# A nanobody against a PadR family regulator

The binder covers a surface of a bacterial PadR family transcriptional regulator made of a helix end and its adjoining loop, nearby strands, and a glutamine-rich helix.

Target sequence: MSAYEQMVKGNTPMLILSLLVEKPMHGYAIAKEIGQRTADLLRFREGTLYPTLHEMEQKGWIVGKWESTDGGRERKVYSITPQGLRELQRQQHAWQRFRNAVEAVMQRKSPPSAEGGVELCTT

Starting nanobody: QVQLQESGGGLVQPGGSLRLSCAASGSISDVVAMGWYRQAPGKQREPVAISLKSGRKDYAEPVKGRFTISRDNAQNKVYLQMNSLKPEDTAVYYCWLKQRGQRNLSWGQGTQVTVSS

Predicted starting complex, target first:
Amino acid sequence: MSAYEQMVKGNTPMLILSLLVEKPMHGYAIAKEIGQRTADLLRFREGTLYPTLHEMEQKGWIVGKWESTDGGRERKVYSITPQGLRELQRQQHAWQRFRNAVEAVMQRKSPPSAEGGVELCTT
Amino acid sequence: QVQLQESGGGLVQPGGSLRLSCAASGSISDVVAMGWYRQAPGKQREPVAISLKSGRKDYAEPVKGRFTISRDNAQNKVYLQMNSLKPEDTAVYYCWLKQRGQRNLSWGQGTQVTVSS
């Protein structure tokens, strides 16, 4: 598994939880929304998310409820739980710390300091 | 900026009831979720209840069947009805809300609930 694929896999629960805090969604809608928001930089087949959704249910981060459609078919709709909200916050903080660390090593601009500075313009 | 103010905390005997209220004010837009956390002495802050904009509600296991969350969206208020209170429910209770597009939750200052036998 490539480093990119490992990073995507490790952060997929955070992405799913971020969507589900806004509203309940079924698995296809989750995959579609991630694709749309990332301009398809992150693309999930419906079958790719199922193992992750199942694991998240087992951990109590989300709950799935079968709901009937107008056509009589049933569809599993996932909702975030209070434990899932705690996990989302934990993963968001961890991601922010990691991003800041990587940017610092790569000599990216640090977050603005508490002391505001004005850069003098030189021609 | 959103400000949250809790009220309704206090001292109550085991088996009693309290109703917590939380009012949100300031620049409020597109609230997707509101809820409650609590922090007991010497413990980490833990989730209690969540209410999504869709109407979906959920509760932490220790409070299921005893606590009920409700919202008044017109007034940007959330409530926590706490019945059958136990000494283990003693904590500072924090209201929170999540706005669409905001990474962090907005938090209240907390209200003390003490259940003493």

Numbering runs sequentially along each chain, without an antibody scheme. All structures here are computed, and every verdict on binding is a prediction from a modeled interface, not a measurement. Each step mutates the nanobody and is compared with the running best, initially the starting design.

## The edge near the target's Glu22

Arg100 in CDR3 packs and forms a salt bridge with the target's Glu22, close to the like charge of its Arg37. What does Arg100 to His do?

Result: The mutation is predicted to be deleterious, and no reliable pose emerges. Shorter and mostly uncharged, histidine probably cannot maintain the salt bridge.

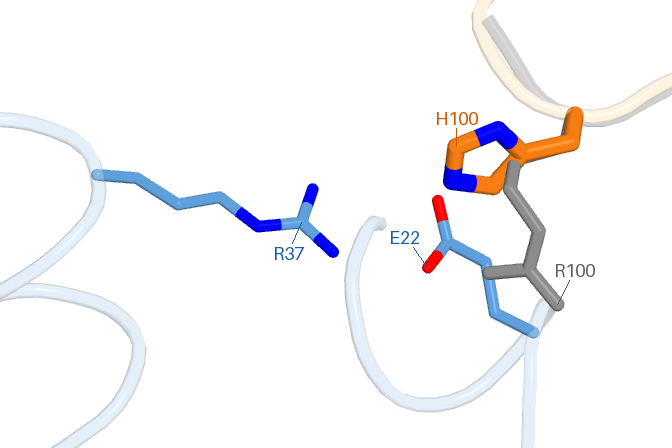
Arg100 to His, overlaid on the earlier pose near Glu22 and Arg37, with the old side chain gray, the new one orange and target residues blue. Dashes in these pictures mark polar contacts in a single prediction; the text goes by what most predictions agree on, which may be fewer bonds.

Val32 in CDR1 also rests against the target's Glu22. How does Val32 to His fare?

Result: Weaker binding is predicted, with the binder's placement uncertain. The ring may be too bulky or too polar here.

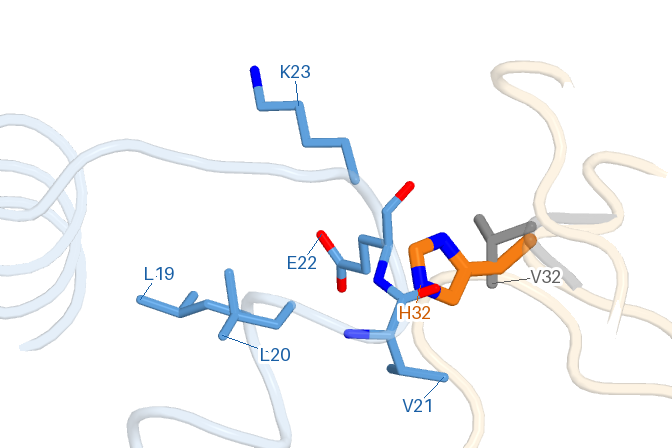
Val32 to His, overlaid on the earlier pose beside target residues Leu19 to Lys23.

At the same contact, what about Val32 to Asn?

Result: This too is predicted to be deleterious, again without a dependable pose. Since asparagine is fairly small, the two substitutions suggest a preference for valine's nonpolar, branched shape.

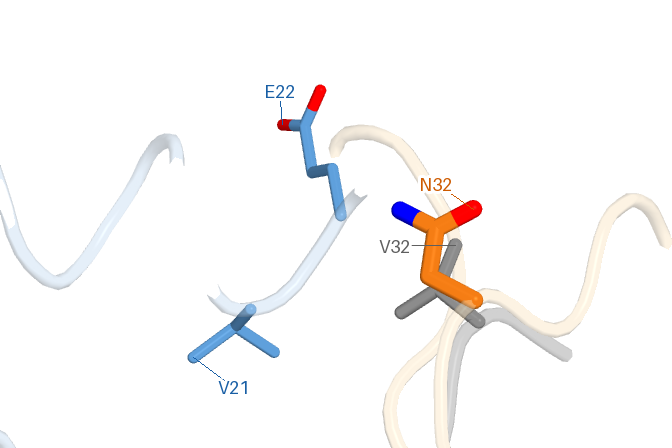
Val32 to Asn, with the target's Val21 and Glu22.

## The patch around the target's Pro82

Asp58 in CDR2 lies against the target's Pro82. What follows from Asp58 to Trp?

Result: The variant is predicted to bind more weakly, and its pose is unresolved. An indole may need more room than this spot offers.

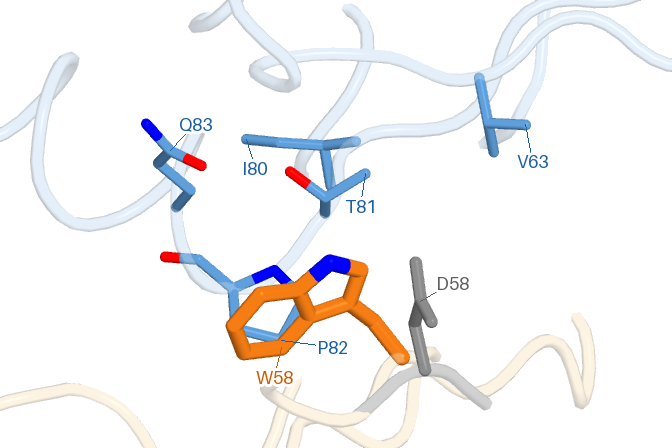
Asp58 to Trp, overlaid on the earlier pose near the target's Val63 and Ile80 to Gln83.

Ile50, also in CDR2, touches the same proline. How does Ile50 to Tyr compare?

Result: The prediction is deleterious, with no trustworthy pose. Tyrosine plausibly fits this site less well than compact, branched isoleucine.

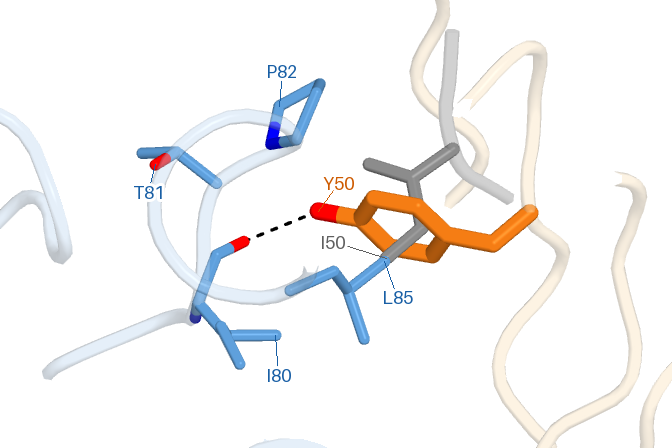
Ile50 to Tyr, with the target's Ile80, Thr81, Pro82 and Leu85.

## CDR3 and the glutamine-rich helix

Arg103 only grazes the target's Gln92 and Gln96. What happens with Arg103 to Ile?

Result: The mutation is predicted to be strongly beneficial and enters the running best. Ile103 packs on the target's Gln92 and hydrogen-bonds through its backbone to Gln89, while the binder's Asn104 gains a hydrogen bond to the target's His93. Replacing a long, flexible, charged side chain probably lets the loop settle against the helix.

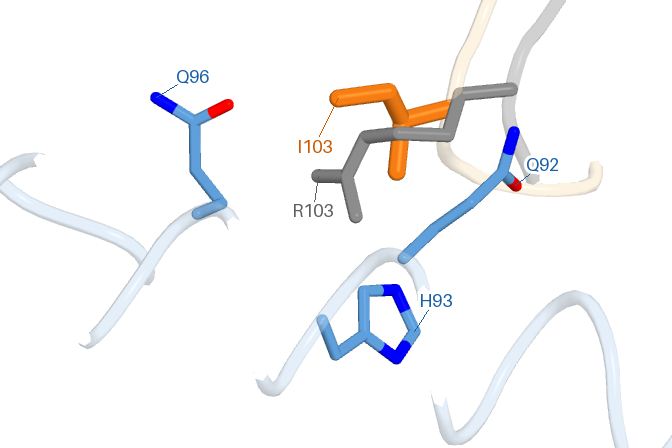
Arg103 to Ile, with the target's Gln92, His93 and Gln96.

## CDR2, CDR1 and the target's loop and strands

Arg56 in CDR2 packs on the target's Pro24 and Ser79, hydrogen-bonds to that serine, and sits near the target's positive Lys65. Where does Arg56 to Tyr lead?

Result: Tighter binding is predicted, and Tyr56 is carried forward. It keeps both packing contacts but loses the hydrogen bond. Relief of charge repulsion and a ring against proline likely outweigh that loss.

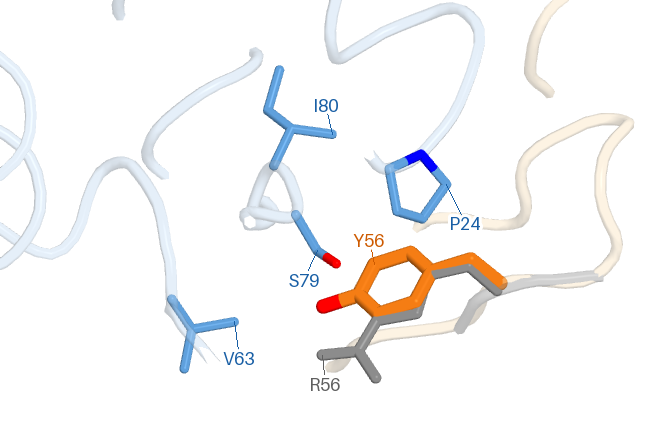
Arg56 to Tyr, with the target's Pro24, Val63, Ser79 and Ile80.

Next door, Lys57 has no lasting contact with the target. Does Lys57 to Thr matter?

Result: It is predicted to be neutral and is not kept. Threonine makes no stable contact either, which probably explains the indifference.

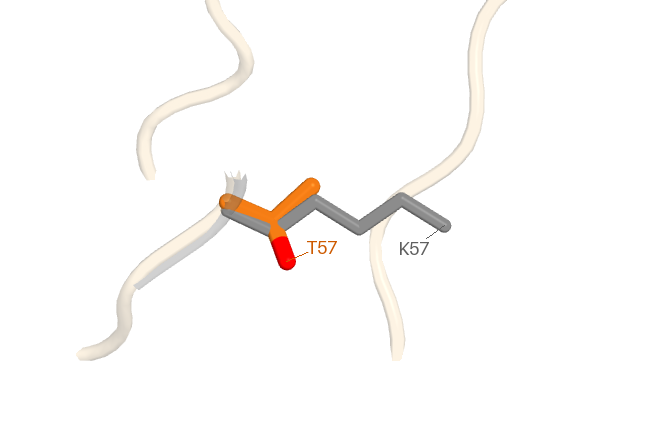
Lys57 to Thr, with no target residue near enough to draw.

Ile28 in CDR1 likewise makes no persistent contact. What of Ile28 to Val?

Result: Predicted binding is about unchanged, so Ile28 stays. Valine also remains off the interface, where one carbon presumably matters little.

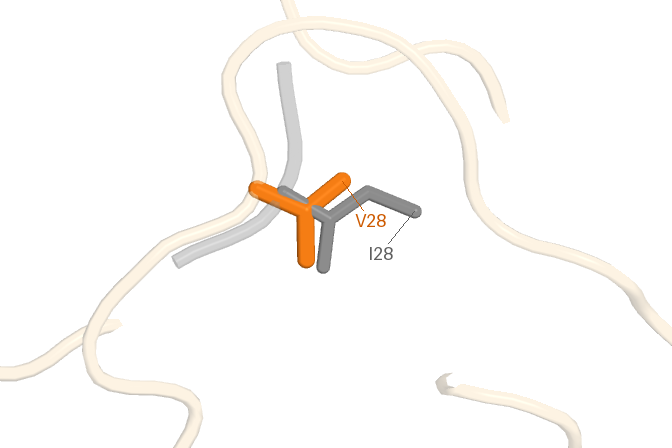
Ile28 to Val, with no target residue within drawing range.

Leu52 in CDR2 packs against the target's Val21, Lys23 and Ile80. What does Leu52 to Glu bring?

Result: The mutation is predicted to be neutral, and the running best stands. Glu52 retains only Val21. The binder's Ile50 leaves the target's Leu85, and Ile103 loses its backbone bond to the target's Gln89, which bonds to framework Tyr37 instead. That gain may offset the losses.

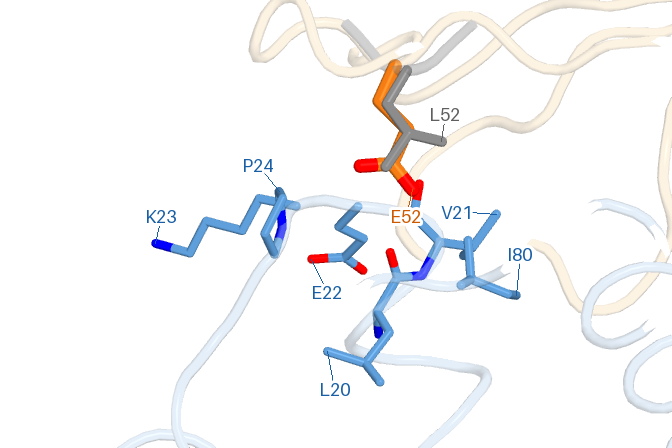
Leu52 to Glu, with target residues Leu20 to Pro24 and Ile80.

Ala33 in CDR1 brushes the target's Val21, Tyr56 packs on its Pro24 and Ser79, and Asp58 on its Pro82. How do Ala33 to Ser, Tyr56 to Arg and Asp58 to Ser act together?

Result: The trio is predicted to bind more weakly and is set aside. Ser33 hydrogen-bonds to Val21's backbone, Arg56 regains its Ser79 bond and forms a salt bridge with the target's Glu67, and Ser58 scarcely reaches the surface. The binder's Leu52 and Lys98 both lose their packing on Val21. New polar bonds may not repay the lost packing, but no single mutation can be blamed.

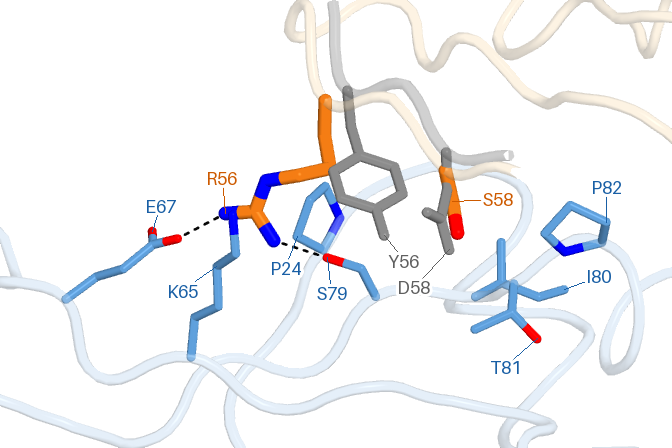
Tyr56 to Arg and Asp58 to Ser, with target residues including Pro24, Glu67, Ser79 and Pro82.

Ile50 now contacts the target's Pro82 and Leu85. How does Ile50 to Met fare?

Result: Much weaker binding is predicted, and the pose is left in doubt. Methionine is nonpolar too, so together with the tyrosine result this suggests that isoleucine's shape matters.

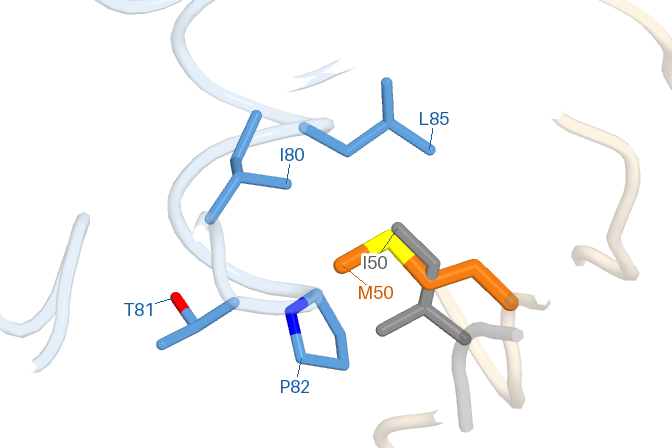
Ile50 to Met, with the target's Ile80 to Pro82 and Leu85.

Tyr56 still lies on the target's Pro24 and Ser79. What is the effect of Tyr56 to Phe?

Result: The change is predicted to be neutral, and tyrosine remains. Phenylalanine makes the same contacts, implying that the hydroxyl contributes little.

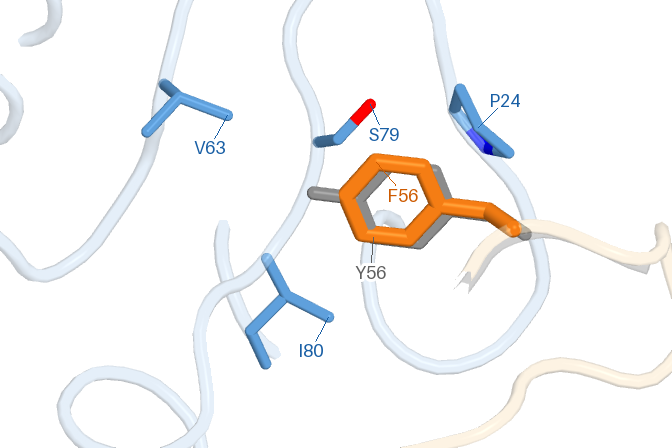
Tyr56 to Phe, with the target's Pro24, Val63, Ser79 and Ile80.

## Around the target's Val21, Leu85 and Gln89

Leu105 in CDR3 packs on the target's Gln89. What does its isomer do, in Leu105 to Ile?

Result: The mutation is predicted to be deleterious and is dropped. Ile105 still touches Gln89, but Ile103 loses its backbone bond to it. Branching near the backbone may disturb the loop, though losing that bond with Glu52 carries no predicted net cost.

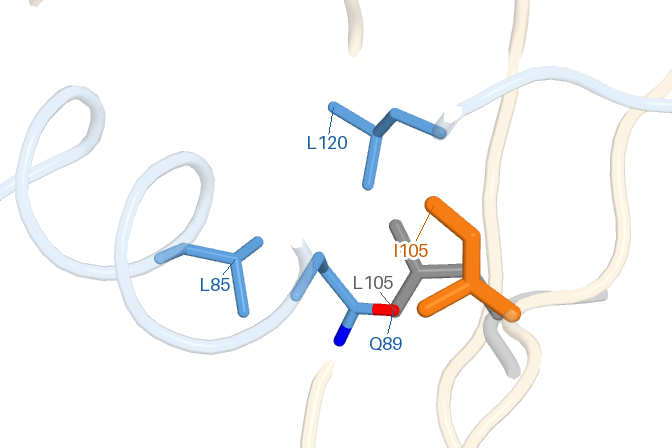
Leu105 to Ile, with the target's Leu85, Gln89 and Leu120.

Ala33 skims the target's Val21, Tyr56 covers its Pro24 and Ser79, and Trp96 in CDR3 packs on its Leu85. What comes of combining Ala33 to Val, Tyr56 to Trp and Trp96 to Val?

Result: The combination is predicted to be beneficial, and all three join the running best. Val33 packs on Val21. Trp56 keeps tyrosine's contacts, reaches the target's Val63 and hydrogen-bonds to the backbone of its Ile80. Val96 has no stable contact.

Elsewhere, Ile50 gains the target's Ile80 and Thr81, and Lys98 trades packing on Val21 for a hydrogen bond to Gln89, while Val32 leaves Glu22. Broader packing is a plausible cause, but the credit cannot be divided among the mutations.

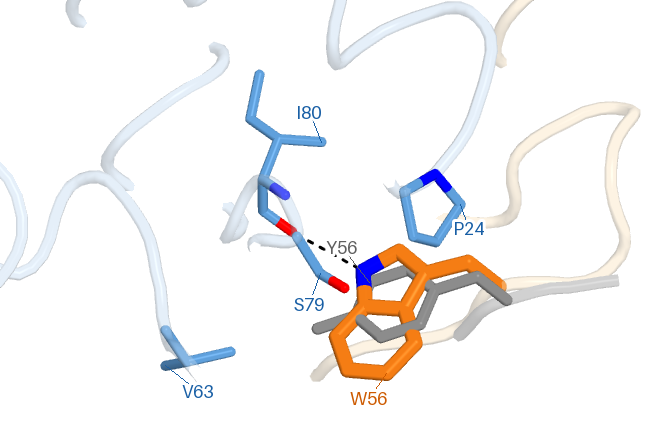
Tyr56 to Trp, with the target's Pro24, Val63, Ser79 and Ile80.

With Leu105 still against the target's Gln89, what does Leu105 to Asp do?

Result: It is predicted to be neutral, so leucine is retained. Asp105 packs on and hydrogen-bonds to Gln89, and the binder's Tyr37 bonds to Gln89 and the backbone of the target's Arg86. Meanwhile Lys98, Ile103 and Asn104 each lose a hydrogen bond to the helix. One polar network seems to replace another of similar value.

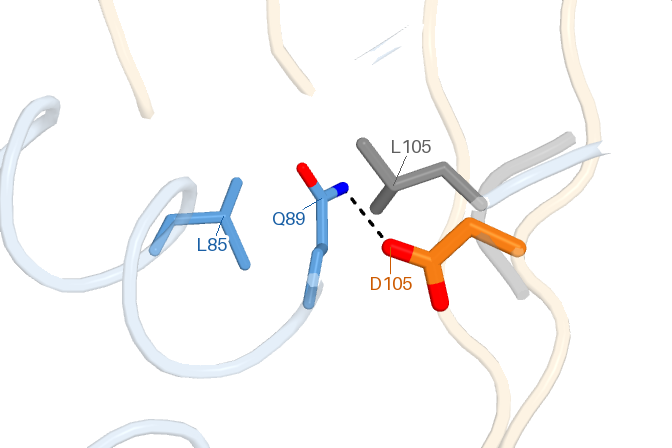
Leu105 to Asp, with the target's Leu85 and Gln89.

## What this target wants

The best design overall carries Ala33 to Val, Arg56 to Trp, Trp96 to Val and Arg103 to Ile. It has a confidently modeled interface and is predicted to bind far more tightly than the start.

Final nanobody: QVQLQESGGGLVQPGGSLRLSCAASGSISDVVVMGWYRQAPGKQREPVAISLKSGWKDYAEPVKGRFTISRDNAQNKVYLQMNSLKPEDTAVYYCVLKQRGQINLSWGQGTQVTVSS

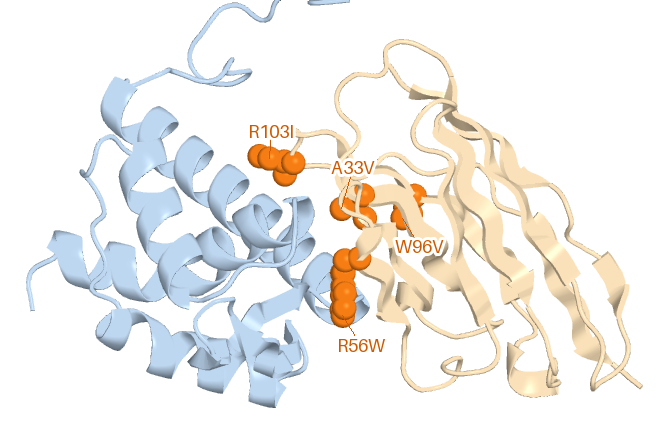
The final complex, with the target pale blue, the binder pale orange and side chains that differ from the start as orange spheres.

The predictions favor Ile50 on the target's Ile80 to Leu85 patch, an aromatic ring at binder position 56 over the target's Pro24 and Ser79, and Arg100 paired with its Glu22. Along the glutamine-rich helix they favor isoleucine at binder position 103, supported by hydrogen bonds from Lys98 and Asn104. Val33 against the target's Val21 is supported only in combination.

On the binder, positions 28 and 57 tolerate the changes tried, 52 accepts glutamate, and 105 accepts leucine or aspartate. The predictions argue against histidine or asparagine at 32, tyrosine or methionine at 50, tryptophan at 58, histidine at 100, isoleucine at 105, and the original arginines at 56 and 103.